User: How can a small helical binder grip a surface where greasy methionines and leucines lie among polar and charged side chains? The target is a YlbF family regulator from Pseudobacteroides.

Target: MDIIDKAKELGNMLKESQQMANLKKAEETLMQDDKGKGFLNDLYMLQQEMSDAMSETTDKSVIEDINNRYSLKQNEVLSYEVTRSYFEAKGNFDKLMKQINDVIMYSLTGQEPCSDDNCSSCGCGCDH

Starting binder: SAGARILLEMTEKETQELMRRAKELEREIRENPERAPELRKELVRVRLIIRSNKELMEMIREAM

Predicted starting complex, target first:
């Protein structure tokens, strides 16, 4: 069995996973919910405003204002069941994909994923 | 970037606070089983904000 056949098998297992099913269901529900779609649109527009401000200004009060508005919208988005369920399902699927990638990387390098107490051993500094 | 660095520092501080809150919620759930459904909803929301903030910090670092 060649490497392409194994890749197809993995793809099929992902397509049949509970994480994929949950994400697809949450996406379908969101697509039919005007309130949820509006919340996502608001959040994405605020992300764009943050991106623009990062490149255009050094004014701390402007950055703080945009961050505060983004945080408030974040809370609205994640307090509403339709949008919260979408992000939860997406997060669970992304976690599965990370686990798969970590397994592949371990096979290639012999290095365990960055789940140790020592952040410096993974070269990522203090993030994650 | 000076704006990007300001936003990164704010987001990192907020995320650290949320991570402490998540650990506190985990403890409260263990100690108060009758309140677990309520506390679990809040924990899910907090963890989703943490995940969103980590994605935002990656985006900010790429812009620097």
């Amino acid at each position: 069995m060649d490497i392409i056949d194994k890749a197809k098998e993995l793809g099929n297992m992902l397509k049949e996973s509970q994480q994929m099913a949950n994400l697809k269901k949450a996406e379908e529900t969101l697509m039919q919910d005007d309130k949820g779609k509006g919340f996502l649109n608001d959040l994405y527009m605020l992300q764009q405003e943050m991106s623009d401000a990062m490149s255009e200004t050094t004014d701390k009060s402007v950055i703080e204002d945009i961050n505060n508005r983004y945080s408030l919208k974040q809370n609205e988005v994640l307090s509403y069941e339709v949008t919260r369920s979408y992000f939860e399902a997406k997060g669970n699927f992304d976690k599965l994909m990370k686990q798969i990638n970590d397994v592949i990387m371990y096979s290639l390098t012999g290095q365990e994923p960055c789940s140790d107490d020592n952040c410096s051993s993974c070269g990522c500094g203090c993030d994650h | 970037s000076a704006g990007a660095r300001i936003l990164l520092e704010m987001t990192e501080k907020e995320t650290q606070e949320l991570m402490r809150r998540a650990k506190e919620l985990e403890r409260e759930i263990r100690e108060n089983p009758e309140r677990a459904p309520e506390l679990r909803k809040e924990l899910v929301r907090v963890r989703l904000i943490i995940r969103s903030n980590k994605e935002l910090m990656e985006m900010i670092r790429e812009a620097m």

Model: It has to bury nonpolar surface while leaving polar groups with partners or water. Every structure and outcome here is computed, and none is backed by experiment.

User: Does mutating the binder with R45G+I49V+A63K impair binding?

Model: Yes, predicted binding falls sharply. Originally, binder Arg45 hydrogen-bonds to target Asn75 and rests against Leu78 and Ser79, while binder Ile49 meets target Gln74 and Leu78. The variant cannot be reliably placed. Shortening both side chains may strip this patch, and glycine may weaken the helix.

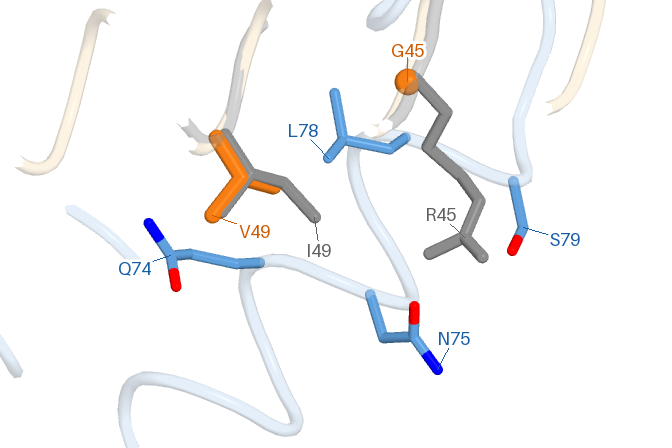
I49V and R45G near target Gln74, Asn75 and Leu78, with old side chains gray, new ones orange and target residues blue. Dashes in these pictures mark polar contacts in a single prediction; the text follows the consensus of the predictions, so the two can differ.

User: Is binding lower or higher after L7F+I49M?

Model: Higher in the prediction, making this the incumbent, the design that mutations now build on. Binder Phe7 keeps leucine's contacts with target Met50, Met54 and Ile63, trading Asn67 for Ala53 and Ile66. Binder Met49 retains target Leu78 but loses Gln74. The ring plausibly fills the nonpolar patch better, though neither mutation is tested alone.

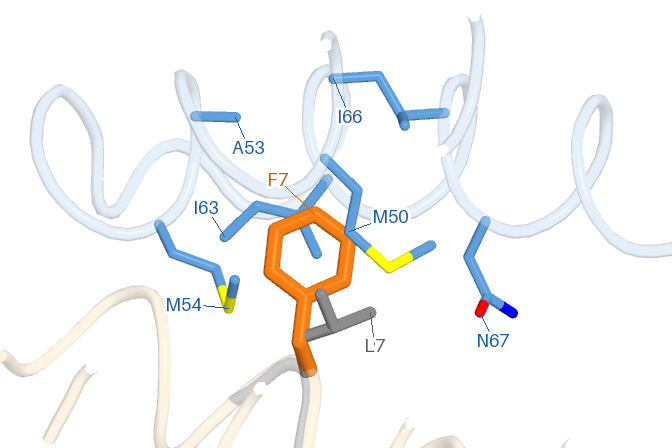
L7F among target Met50, Ala53, Met54, Ile63 and Ile66.

User: Should G3P+M10L+K54R be avoided?

Model: No, it boosts predicted binding and becomes the incumbent. Binder Pro3 sits against target Ile63, which glycine only grazed. Binder Leu10 keeps methionine's contacts with target Glu64 and Asn67, and binder Arg54 has no steady partner. Proline may help by adding nonpolar surface near the helix start, where it is easily tolerated.

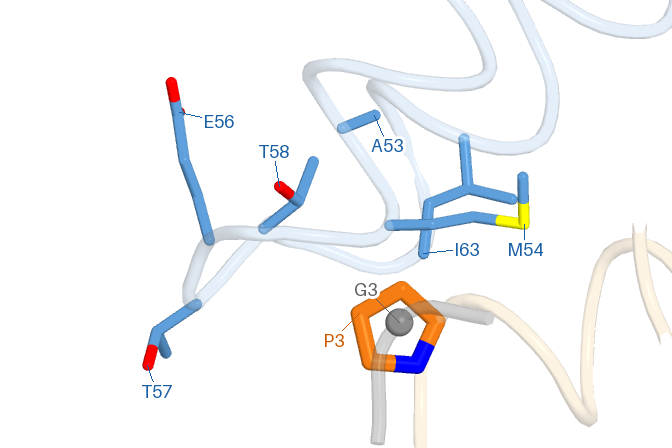
G3P beside target Met54, Thr58 and Ile63.

User: Does S1G+R47L+I60G impair binding?

Model: Yes, severely in the model, which finds no dependable arrangement. Binder Ile60 had covered target Met54, while the other two positions made little or no contact. Glycine probably removes that cover and loosens the helix.

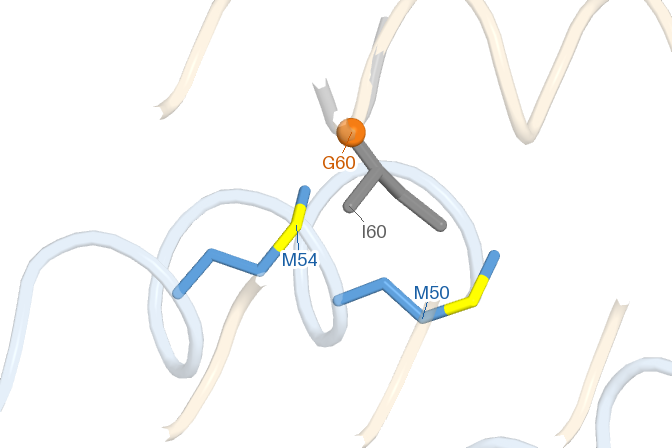
I60G beside target Met50 and Met54.

User: Is binding lower or higher with T15S+L48A?

Model: Much lower, by prediction, with no trustworthy placement. Binder Leu48 had nestled against target Leu78, Arg84 and Glu88, whereas binder Thr15 had no lasting contact. Alanine is probably too short to fill leucine's space.

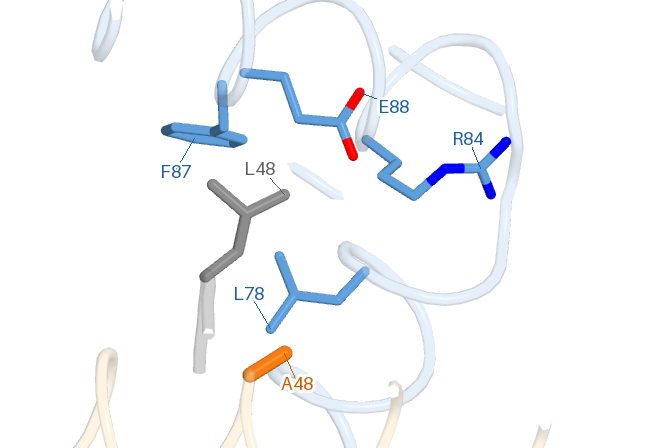
L48A near target Leu78, Arg84, Phe87 and Glu88.

User: Should I avoid P3K+E14V+S52Q?

Model: Yes, computed binding drops steeply. Binder Val14 loses glutamate's hydrogen bond to target Ser71. Binder Lys3 adds contacts with target Glu56 and Thr58, and binder Gln52 keeps the bond to target Gln74 while reaching Phe87. The lost bond may matter, but the contacts do not explain so large a drop.

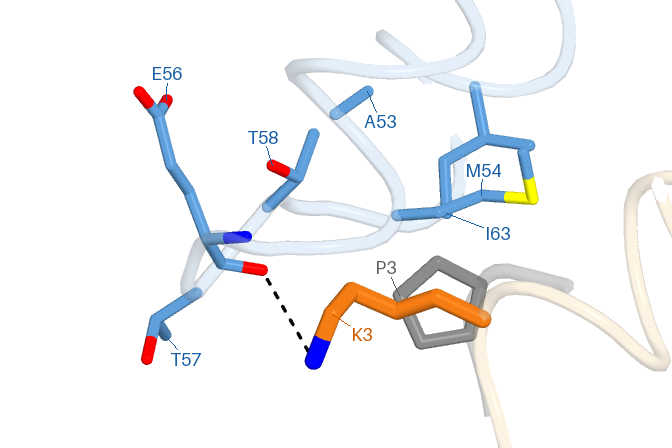
P3K near target Glu56, Thr58 and Ile63.

User: Does E14N+V44T+M59F weaken binding?

Model: No, predicted binding is about the same, so the incumbent stays. Binder Asn14 keeps the bond to target Ser71 and adds Asn67, binder Phe59 newly reaches target Gln47 and Met54, and binder position 44 remains peripheral. The extra contacts bring no evident gain.

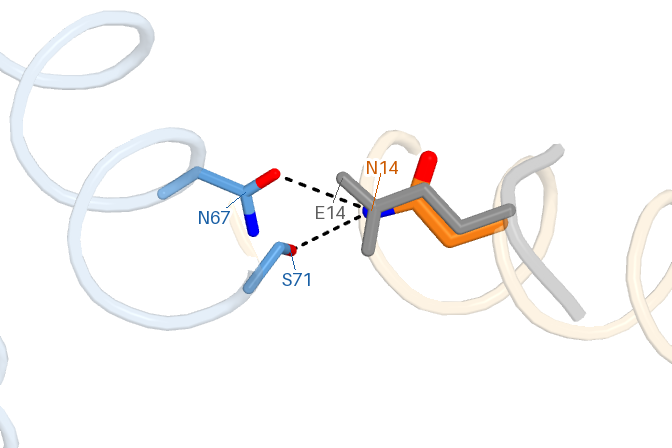
E14N beside target Asn67 and Ser71.

User: Is binding lower or higher after E14N+L48M+R51Y?

Model: Far lower, the prediction says. Binder Met48 keeps leucine's partners and adds target Phe87, while binder Tyr51 only brushes target Asp94, replacing arginine's light contacts around Gly91. Since E14N also appears in a neutral variant, suspicion falls on the other two, though the contacts show no clear cause.

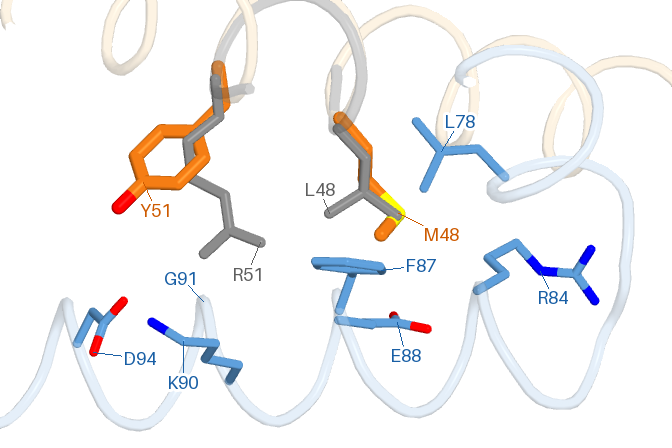
L48M and R51Y near target Leu78, Phe87, Glu88 and Asp94.

User: Should A4S+L56V+M59L be avoided?

Model: Yes, modelled binding drops. Binder Leu56 spans target Met50 and Tyr70, but valine reaches only Tyr70. Binder Ser4 still meets target Met54, and binder position 59 stays unengaged. Valine's shorter reach is a likely cause.

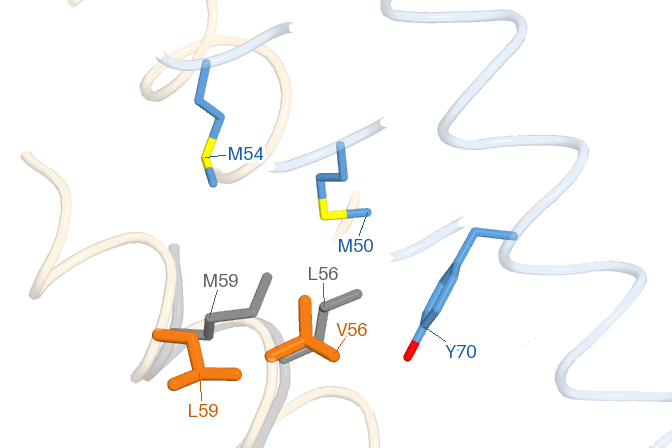
L56V and M59L near target Met50, Met54 and Tyr70.

User: Does P3G+F7L+R54K impair binding?

Model: Yes, predicted binding is impaired. Binder Leu7 gives up the ring's contacts with target Ala53 and Ile66, and binder Gly3 hardly reaches target Ile63. Binder position 54 has no steady partner either way, so reduced nonpolar burial seems responsible.

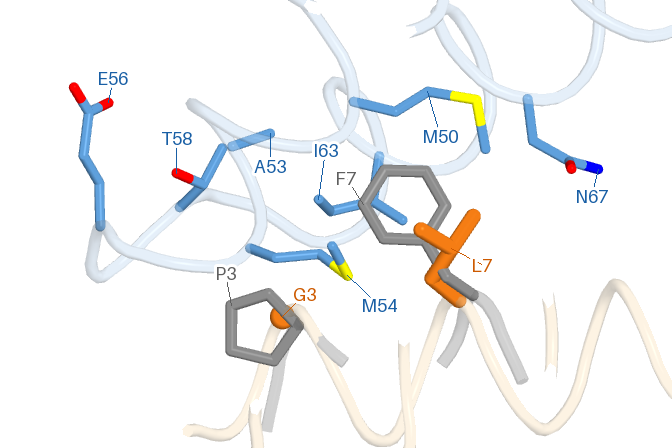
F7L and P3G near target Met50, Ala53, Met54 and Ile63.

User: Does binding come out lower or higher with P3I+F7R+E58M?

Model: Far lower in the model, with no credible bound arrangement. Binder Phe7 had occupied a largely nonpolar patch, where burying arginine's charge should be costly. Replacing binder Pro3 beside target Ile63 may contribute too.

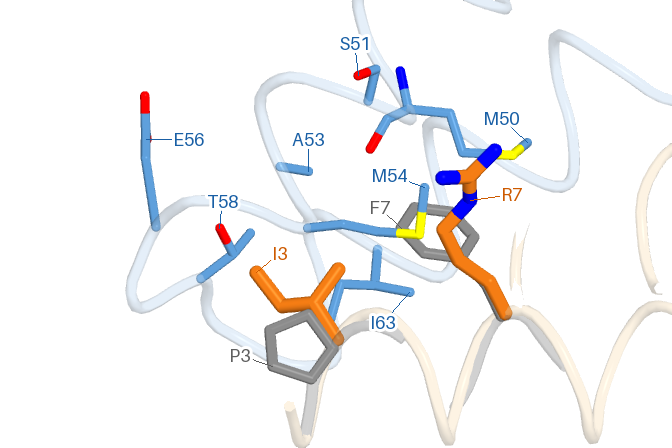
F7R and P3I laid onto the earlier design's pose, near target Met50, Met54 and Ile63.

User: Is R51K+M59F one to avoid?

Model: Not necessarily; it is predicted to be neutral, and the incumbent stands. Binder Lys51, like arginine, only skims the target around Gly91. Binder Phe59 again gains target Gln47 and Met54 without a net benefit.

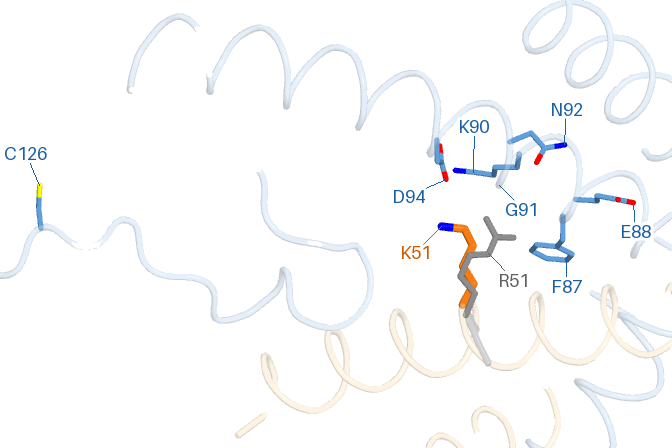
R51K near target Glu88, Gly91 and Asp94.

User: Does L10Q+R54N+A63R hurt binding?

Model: Yes, computed binding weakens, and the binder sits differently. Binder Gln10 loses leucine's contacts with target Glu64 and Asn67. Binder Arg63 exchanges alanine's contact with target Met54 for a hydrogen bond to Ser51 and a salt bridge with Asp52. These polar links apparently do not repay the lost packing.

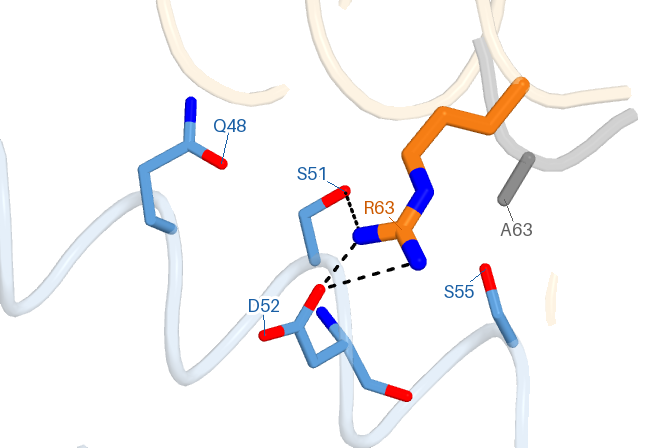
A63R near target Ser51 and Asp52, with the old binder laid onto the new pose.

User: Is binding lower or higher after P3I+F7W+I50Q?

Model: Much lower in the prediction, which yields no reliable complex. In the incumbent, binder Phe7 fits among target Met50, Met54, Ile63 and their neighbours, and tryptophan may be too bulky for that space. The blame is uncertain, because binder Pro3 is also replaced, and binder Ile50, though without a steady target partner, may support the binder's own fold.

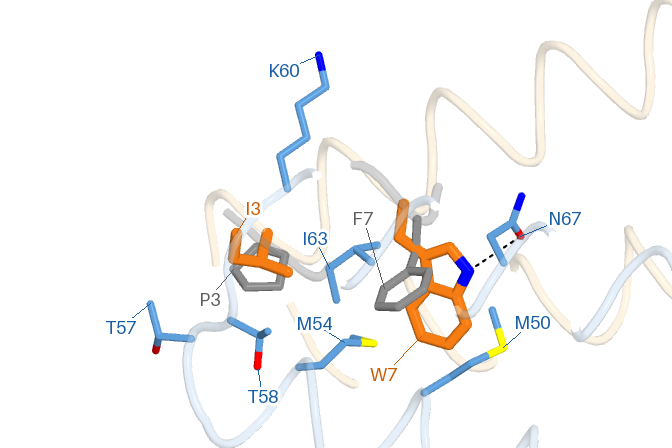
F7W and P3I near target Met50, Met54, Ile63 and Asn67.

User: Should I6E+T11V+M59F be avoided?

Model: No, predicted binding improves, and this becomes the incumbent. Binder Phe59 lies against target Gln47, Ser51 and Met54, where methionine had no steady hold. Binder Glu6 keeps target Ile63 but loses Lys60, and binder Val11, like threonine, just grazes target Asn67. The other M59F variants are neutral, so the ring cannot take sole credit.

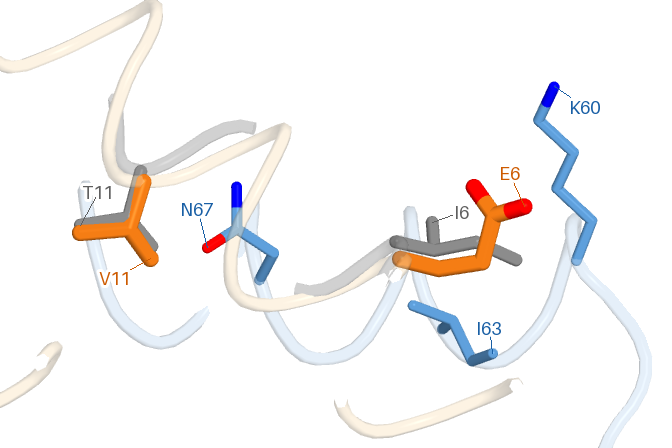
I6E and T11V near target Lys60, Ile63 and Asn67.

User: Does E14N+E17A+P37A impair binding?

Model: Yes, modelled binding is weaker. Binder Glu14 now hydrogen-bonds to both target Asn67 and Ser71, and asparagine keeps only Ser71. Binder positions 17 and 37 have no lasting target contact before or after. The lost bond may contribute, but asparagine makes both bonds in earlier variants, so the alanines could be acting indirectly through the binder's shape.

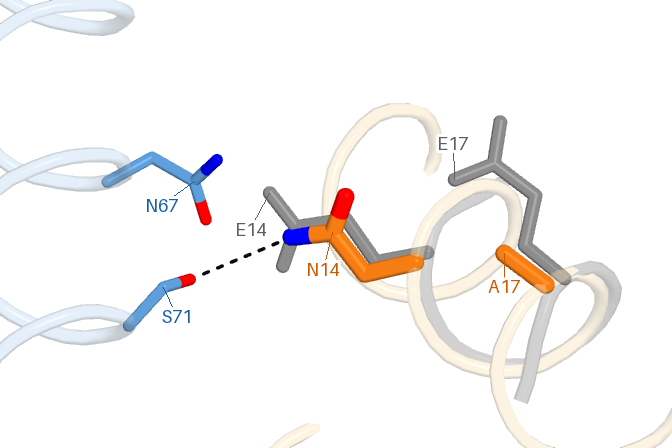
E14N and E17A shown with target Asn67 and Ser71.

User: Is binding lower or higher with F7L+V44E+N53M?

Model: Far lower, as computed, and the binder finds no convincing seat. Leucine replaces the ring of binder Phe7, methionine cannot reproduce the hydrogen bond from binder Asn53 to target Gln74, and binder Glu44 may be repelled by nearby target Glu88. The earlier F7L variant suffers less, which suggests that the other mutations add to the damage.

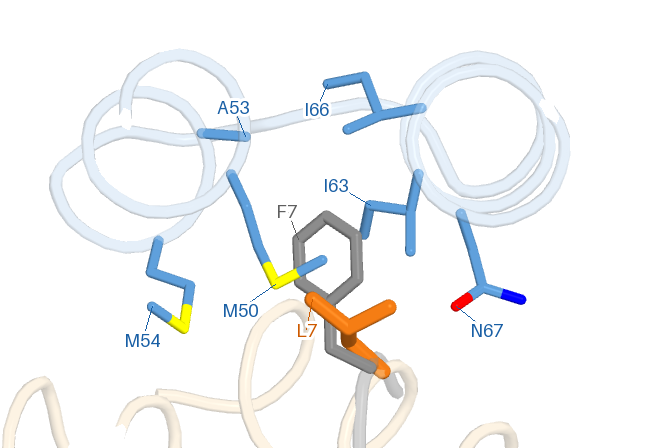
F7L laid onto the earlier design's pose, among target Met50, Ala53, Met54, Ile63 and Ile66.

User: Should S1M+F7V be avoided?

Model: Yes, predicted binding drops heavily, leaving the placement uncertain. In the incumbent, binder Ser1 hydrogen-bonds to the backbone of target Met54, and binder Phe7 reaches across to target Ala53 and Ile66. Valine is probably too small for this patch and is less suited to a helix, while the methionine may forfeit serine's bond.

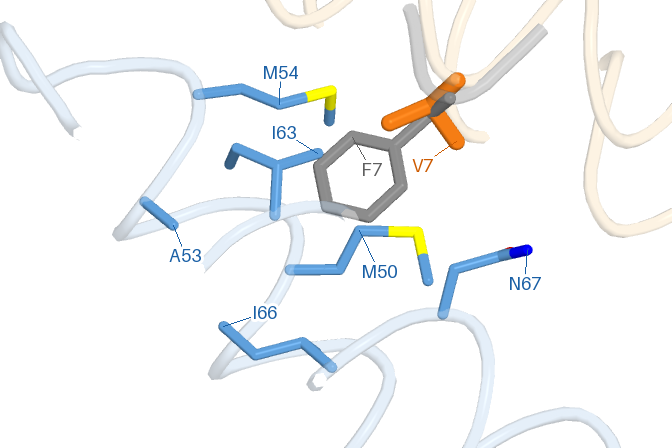
F7V among target Met50, Ala53, Met54, Ile63 and Ile66.

User: Which design is best overall, and what does this target want from a binder?

Model: The best carries L7F+I49M, G3P+M10L+K54R and I6E+T11V+M59F. It is predicted to bind far better than the starting design, with a confidently modelled interface.

Final binder: SAPAREFLELVEKETQELMRRAKELEREIRENPERAPELRKELVRVRLMIRSNRELMEFIREAM

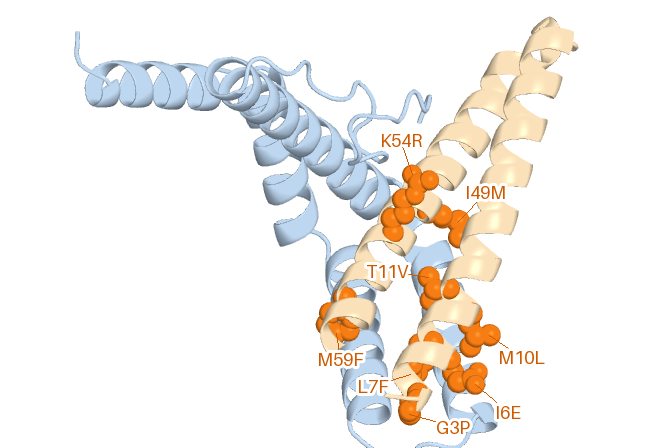
The whole final complex, with the target pale blue, the binder pale orange and side chains that differ from the start as orange spheres.

The predictions favor nonpolar cover over target Met50, Met54 and Ile63. Binder Phe7 is central to it, supported by Pro3 and Ala4 on the first helix and Leu56, Phe59, Ile60 and Ala63 on the second. Nearby, binder Leu10 rests on target Glu64 and Asn67. A second patch, around target Leu78, takes binder Leu48 and Met49.

Between the patches, the predictions favor hydrogen-bonding side chains: binder Glu14 for target Asn67 and Ser71, binder Ser52 and Asn53 for target Gln74, and binder Arg45 for target Asn75.

They disfavor smaller, bulkier or charged replacements for binder Phe7, shortened side chains at binder positions 45, 48, 56 and 60, and trading nonpolar packing for polar links at the rim. Because every variant combines mutations, these preferences for single positions remain inferences.